Binding effects of side-chain swaps in a minibinder against a nitrogen regulatory protein

The target is the nitrogen regulatory protein of Pseudomonas aeruginosa.

Target sequence: MIRLEQILTPGRSLVNVPGGSKKRVLEQIANLVARELPEFDAQTIFENLVAREKLGSTGFGNGIAIPHCRLSGCQSPISAVLHLDAPVDFDALDGAPVDLLFVLLVPEAATEEHLELLRQIAAMLDRADVRDRLRSAPTAEALYQIVVDVQNGQ

Starting binder sequence: SNDPKSPAAVRALKRRKRALLAEIAALMRQQRGTPATGENERHRRGVRFKWVDANWRLDEAEFGLEAAAQ

The two are predicted to dock like this:
Amino acid sequence: MIRLEQILTPGRSLVNVPGGSKKRVLEQIANLVARELPEFDAQTIFENLVAREKLGSTGFGNGIAIPHCRLSGCQSPISAVLHLDAPVDFDALDGAPVDLLFVLLVPEAATEEHLELLRQIAAMLDRADVRDRLRSAPTAEALYQIVVDVQNGQ
Amino acid sequence: SNDPKSPAAVRALKRRKRALLAEIAALMRQQRGTPATGENERHRRGVRFKWVDANWRLDEAEFGLEAAAQ
């Protein structure tokens, strides 16, 4: 079983991210990943995220979105977590604007194990106490550490 | 043709997905206004995770069918 702490890093964790629009947020995600993993092209990540979002919104509810897509050249899942400075309309199922995003990029040959990982992210973010902690994190490191702590039963 | 990437095949998969999402939305409407208590919360989580699965399967229809055809 893939653990979230294996696919997330402090460098792919951001707080106080400017909101703006859904498209702007997806662009910021792509830039964040490409900055830390320069073997991936930011424009390609962005285009894949936008294409996936057009098939159906990844807005989960409760101010959460879980943007995800397949990525060529990706050998193992890659995650990022972002807290926005202002919520953005994401066409979420419950109509709530989104301020907290947990990103999942997977290999093109993604399997049911990757679906299970998406379910784990959703289960973690479905907890109100977890959402409150993540929204209160003052730094990227604190944001990352909360994810690690929750994965370890806290 | 039966190309999984054809516009017709994509439209057919989108129709099936939308039907599932409509069914999920109806279940959520049925639960509207009920207290967020233990059993009700478990049902809401169940419906929400069906929505997660439906979103994954829509992505699978666009990309995963191509890999399986190899």

All structures and binding effects described here are computed, and experiments would be needed to confirm them.

The swap A26S, in helix 1 of the binder, is predicted to leave binding unchanged. It adds a hydroxyl to a small side chain, but neither version can be placed reliably on the target, so there are no contacts to compare. The starting design remains the current lead.

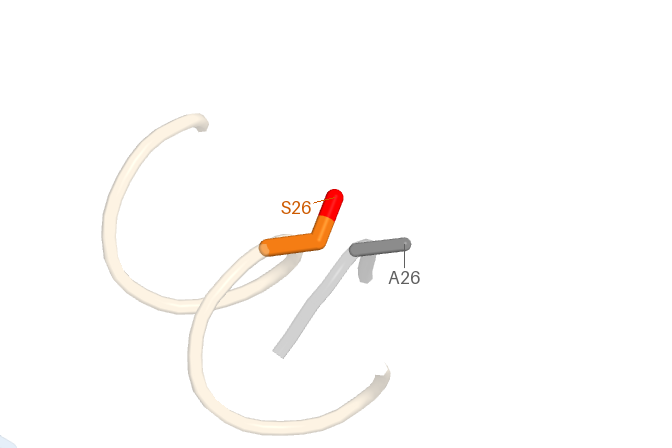
Close-up of A26S, with the old side chain gray and the new one orange; target residues, blue in close-ups, are too distant to appear here. Throughout, dashed lines are the polar contacts of just the one model drawn; the text counts only contacts that most of the models share.

D59E, in helix 2, scores about level with the current lead. Glutamate keeps the negative charge and extends it by one methylene group. The binding mode stays uncertain, and the swap is not kept.

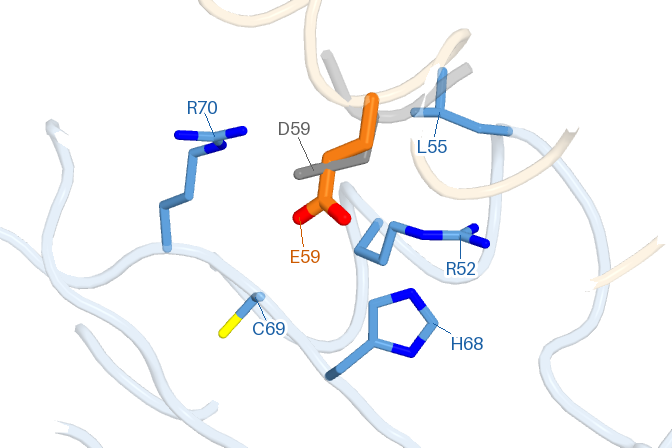
D59E with target residues Arg52, Leu55, His68, Cys69 and Arg70.

R57F also makes no appreciable difference to predicted binding. An aromatic ring replaces a positive charge on helix 2 without giving the binder a dependable position, and binder Arg57 stays.

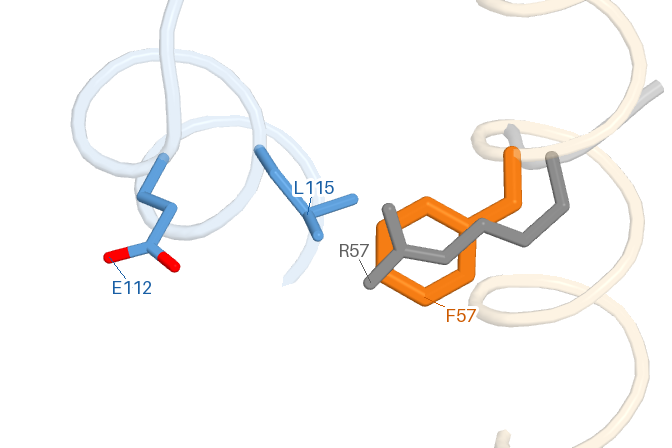
R57F with target residues Glu112 and Leu115.

With R57Y at the same position, the design is inferior by the score and is set aside. Tyrosine differs from the tolerated phenylalanine only by a hydroxyl, but without a trustworthy model of the complex the loss cannot be traced to a contact.

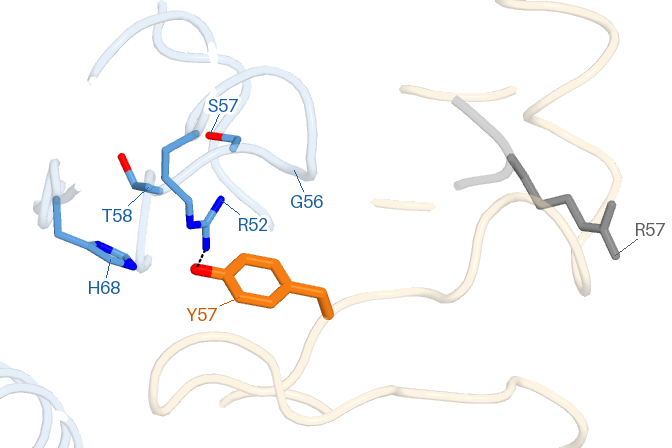
R57Y, with the old binder laid onto the new pose, beside target Arg52, Gly56, Ser57, Thr58 and His68.

F49N, in helix 2, is predicted to improve binding, and this design becomes the current lead. The binder now takes a defined position, although its Asn49 has no consistent contact with the target. Removing a bulky ring may let the helix settle, but that is an inference, since no interaction of the asparagine explains the gain.

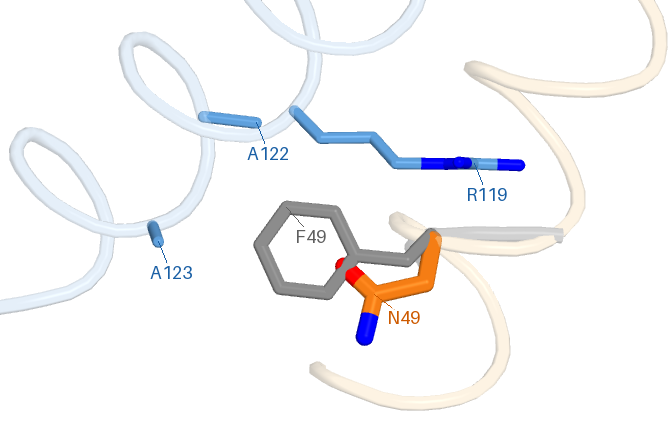
F49N with target residues Arg119, Ala122 and Ala123.

On this background, D59L is predicted to be harmless. Binder Asp59 lies against target Arg52 and forms a salt bridge with it, whereas leucine gives up the charge pair and touches target Arg52, Cys69 and Arg70. The binder shifts, so that its Lys14 reaches target Leu55 and its Lys17 approaches the like charge of Arg52. Meanwhile, binder Met28 leaves target Leu93 and binder Arg45 leaves target Asp126. Gains and losses appear to cancel, and Asp59 is retained.

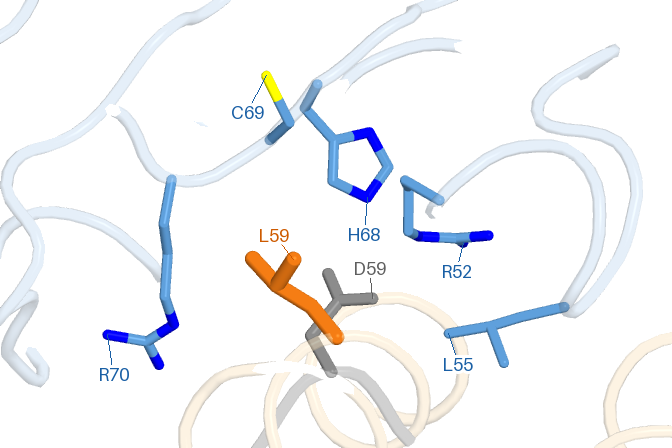
D59L with target residues Arg52, Leu55, His68, Cys69 and Arg70.

W51N is predicted to impair binding severely. In the current lead, Trp51 on helix 2 rests on target loop residues Ser57, Thr58, Gly59, Phe60 and Leu93. With asparagine, the binder no longer has a reliable placement. A small amide probably cannot cover the surface that the broad indole ring does, which suggests that Trp51 is an anchor. The swap is rejected.

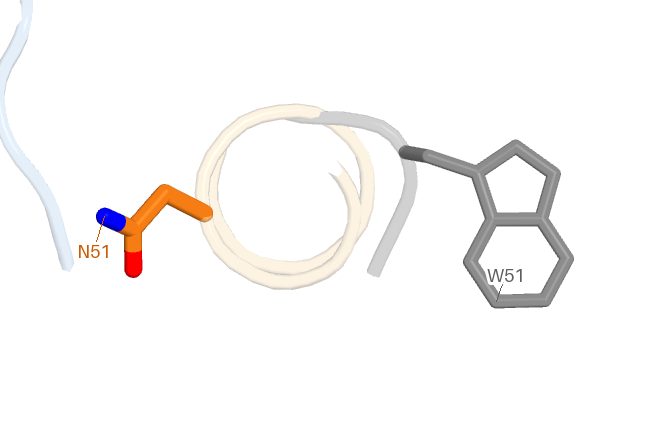
W51N, with the old binder laid onto the new pose and no target residue near enough to draw.

The helix 1 swap L21F is neither superior nor inferior by the score. Binder Leu21 only grazes target Leu55, and phenylalanine is similarly marginal against target Ser57 and Leu93. Binder Lys17 and Ile24 gain contacts with target Leu55 and Leu93, respectively, while binder Arg45 loses target Asp126 and binder Trp51 loses target Ser57. The position appears peripheral, and leucine stays.

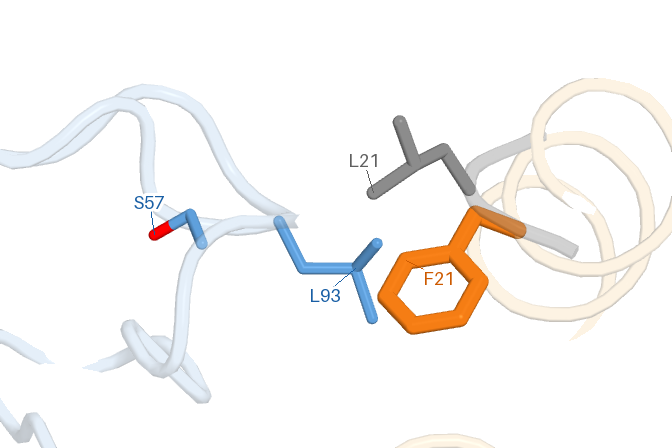
L21F, with the old binder laid onto the new pose, beside target Ser57 and Leu93.

Together, M28Q and L65I are predicted to improve binding greatly, and both enter the current lead. Gln28 on binder helix 1 leans on target Leu93 as methionine did, while residue 65 on helix 2 has no persistent target contact in either form. Nearby, binder Arg32 gains a salt bridge to target Asp91 and a hydrogen bond to the Leu93 backbone, though binder Trp51 loses touch with target Ser57. Better polar pairing with this acidic loop may underlie the gain, but neither swap can be credited alone.

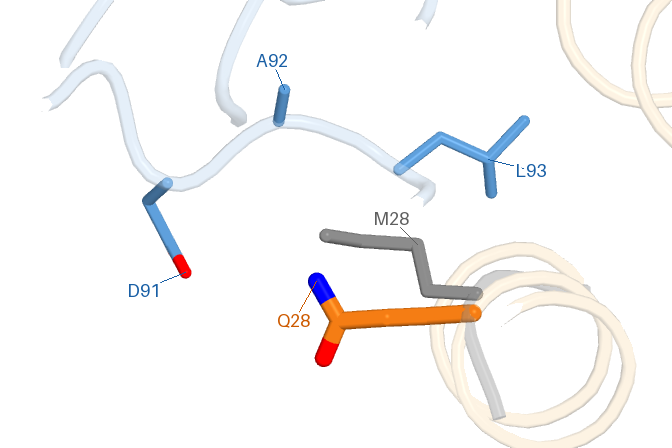
M28Q with target residues Asp91, Ala92 and Leu93.

W51Y is predicted to be harmless, with no advantage to carry forward. Tyrosine keeps the contacts with target Phe60 and Leu93, loses those with Thr58 and Gly59, and hydrogen-bonds to the Ser57 backbone. Binder Gln28 adds a hydrogen bond to the backbone of target Asp91, and binder Arg48 trades target Phe60 for Ala122. Set beside the asparagine result, this suggests that the site needs an aromatic ring, though not necessarily tryptophan.

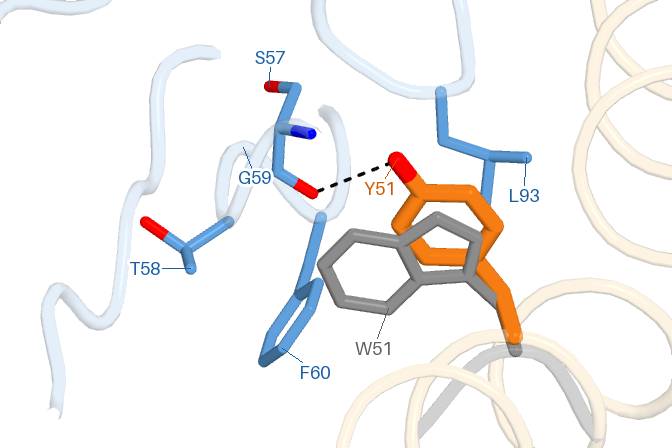
W51Y with target residues Ser57, Thr58, Gly59, Phe60 and Leu93.

Predicted binding holds steady with W56S. Trp56 on binder helix 2 covers target Ala110, His114, Leu115 and Leu118, of which serine reaches only Leu115. New links from binder Arg44 to target Asp94 and from binder Asp59 to target His114 may compensate. The current lead keeps tryptophan, but its extensive packing does not seem to make it essential.

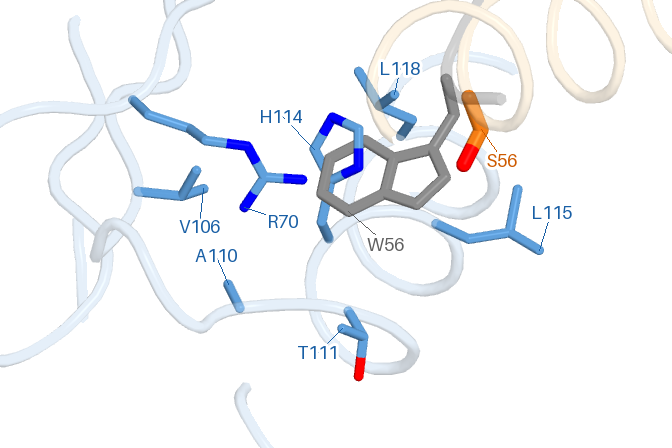
W56S with target residues including Ala110, His114, Leu115 and Leu118.

A design combining R45K and R57Y, both in helix 2, roughly ties with the current lead and is not adopted. Binder residue 45 only skims target Asp126 in this comparison, whether it is arginine or lysine. Binder Tyr57 replaces a salt bridge to target Glu112 with a hydrogen bond and adds packing against Leu115, while binder Glu41 comes near the like charge of Asp126. R57Y was unfavorable in the starting design, so its effect seems to depend on the surrounding sequence.

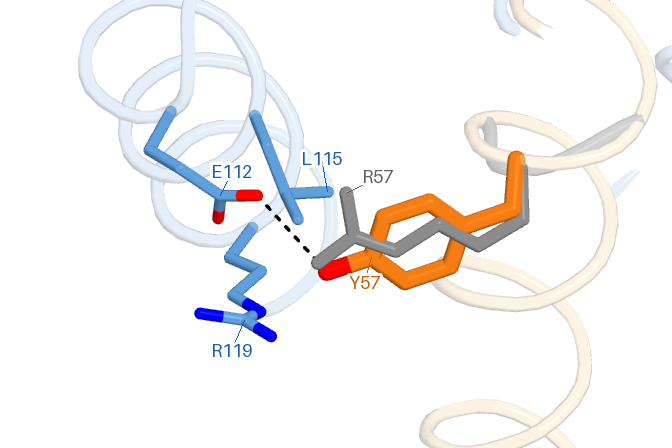
R57Y with target residues Glu112, Leu115 and Arg119.

F63H is slightly superior by the score and joins the current lead. Phe63, late in binder helix 2, contacts target Arg70 and Glu108, whereas histidine contacts only Arg70. A smaller, more polar ring may suit these charged surroundings, although no new contact accounts for the small gain.

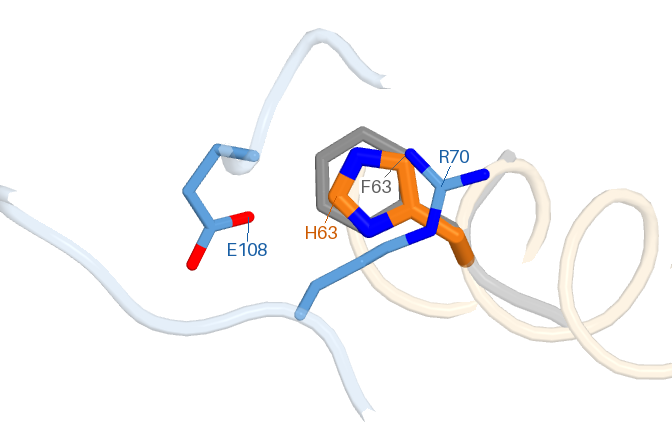
F63H with target residues Arg70 and Glu108.

D59S has a neutral predicted effect and is not kept. Binder Asp59 now forms salt bridges with target Arg52 and Arg70. Serine loses these but still sits against Arg52 and makes a backbone hydrogen bond with Arg70, while binder Val52 parts from target Arg119. The charge pairs apparently add little net benefit, perhaps because forming them costs favorable interactions with water.

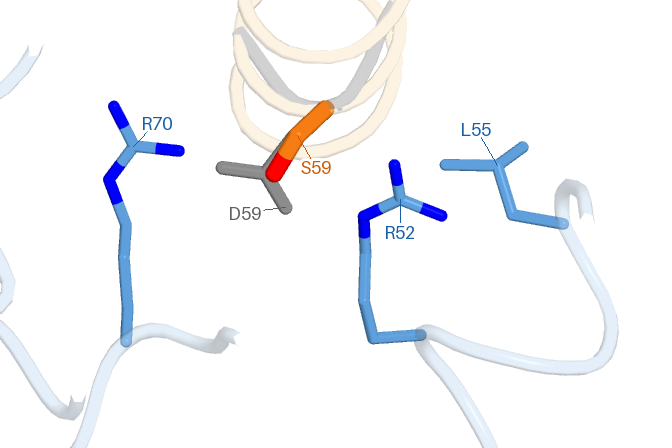
D59S with target residues Arg52, Leu55 and Arg70.

The paired helix 1 swaps Q31R and R32L are predicted to be harmful and are dropped. Binder Arg32 forms a salt bridge with target Asp91, hydrogen-bonds to the backbone of Ala92 and Leu93, and lies against Asp94. Leucine, which has no polar group, keeps only the Asp94 contact. Binder residue 31 moves from target Leu93 and Asp94 to Phe60 and Asp126. Among other rearrangements, binder Arg44 replaces Arg45 at Asp126, and binder Arg48 and Trp51 lose target Leu93 and Thr58, respectively. A poorer hold on the acidic loop is a plausible cause, but the effects of the two swaps cannot be separated.

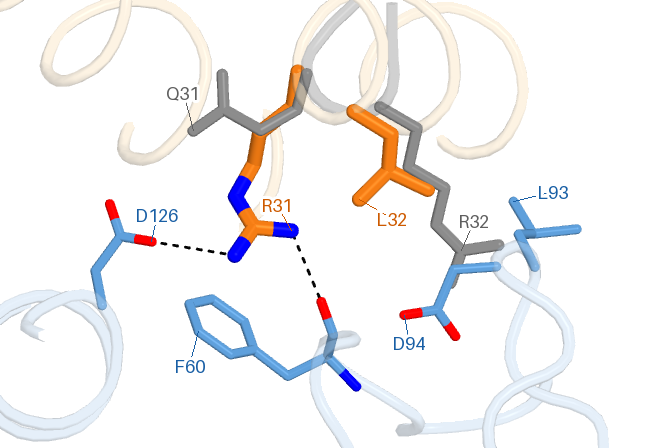
Q31R and R32L, with the old binder laid onto the new pose, beside target Phe60, Leu93, Asp94 and Asp126.

With D59G, the design is on a par with the current lead, which stays as it is. Glycine gives up the salt bridges to target Arg52 and Arg70 and only brushes Arg52 and Leu55. Binder Asn55 gains hydrogen bonds to target His68 and the Ser57 backbone, and binder Trp56 also reaches His68. Like leucine and serine, glycine indicates that the charge at position 59 is dispensable.

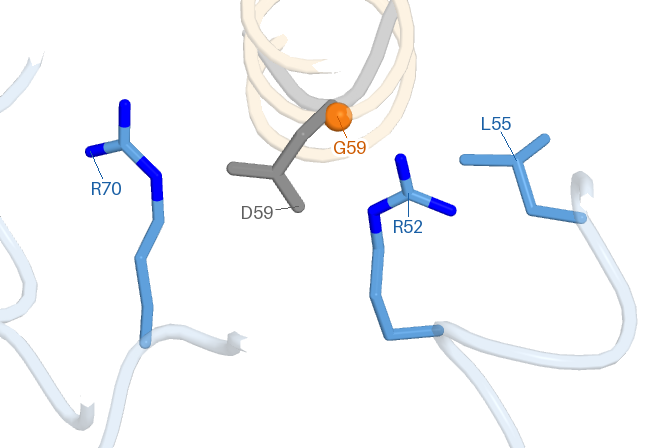
D59G with target residues Arg52, Leu55 and Arg70.

V47L, in helix 2, is far inferior by the score and is rejected. Binder Val47 fits against target Leu93, but leucine finds no lasting target contact. Binder Gln28 also loses Leu93, and binder Arg45 and Val52 lose target Asp126 and Arg119, respectively. Like charges draw together, with binder Glu41 near Asp126 and binder Arg57 near Arg119. The longer, differently branched side chain probably fails to fit where valine does, disturbing contacts on both helices.

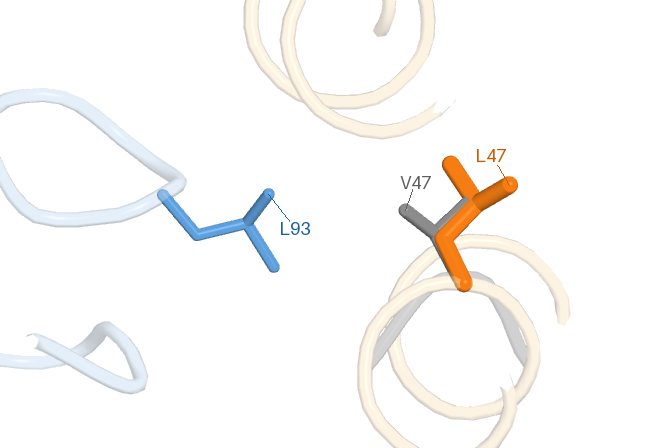
V47L with target residue Leu93.

Q28R is predicted to be neither helpful nor harmful. Binder residue 28 exchanges its packing against target Leu93 for a salt bridge to Asp91 and a hydrogen bond to that residue's backbone. Farther away, binder Asp59 trades target Arg70 for His68, binder Val52 and Asn55 lose contacts, and binder Arg57 nears the like charge of target Arg119. These changes may offset the new charge pair, and Gln28 is retained.

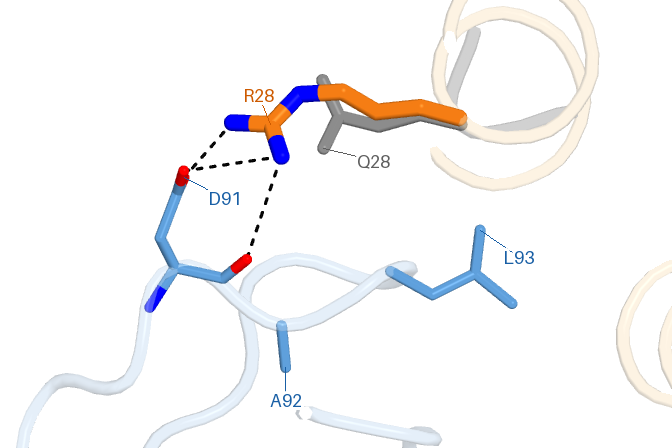
Q28R with target residues Asp91, Ala92 and Leu93.

The best design overall carries M28Q, F49N, F63H and L65I. It is far superior to the start by the score, and its interface is modelled with confidence.

Final binder sequence: SNDPKSPAAVRALKRRKRALLAEIAALQRQQRGTPATGENERHRRGVRNKWVDANWRLDEAEHGIEAAAQ

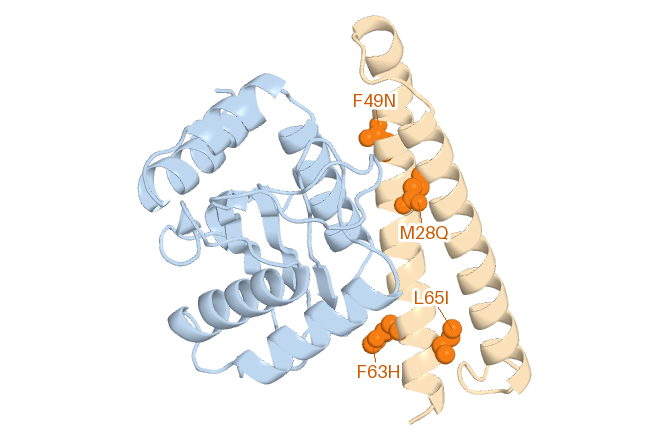
The whole final complex, with the target pale blue, the binder pale orange and the side chains that differ from the start as orange spheres.

The predictions favor a binder that holds the target loops around Phe60 and Leu93. This calls for an aromatic residue at binder position 51, either tryptophan or tyrosine, and a compact valine at 47. On helix 1, the favored arrangement places binder Gln28 and Gln31 against target Leu93, with binder Arg32 pairing with target Asp91 and the adjoining backbone. Asparagine is preferred to phenylalanine at binder position 49, and histidine is slightly preferred at 63. Binder Ile65 is supported only in combination with Gln28.

Around this core, the model pairs binder Arg45 and Arg48 with target Asp126, binder Asp53 with target Arg119, and binder Arg57 with target Glu112, although none of these pairs is shown to be essential. Binder positions 21, 56 and 59 tolerate the swaps tried. The predictions argue against a small polar residue such as asparagine at 51, the extra length of leucine at 47, and the joint replacement of Gln31 and Arg32 with arginine and leucine, which removes polar bonds to the target's acidic loop.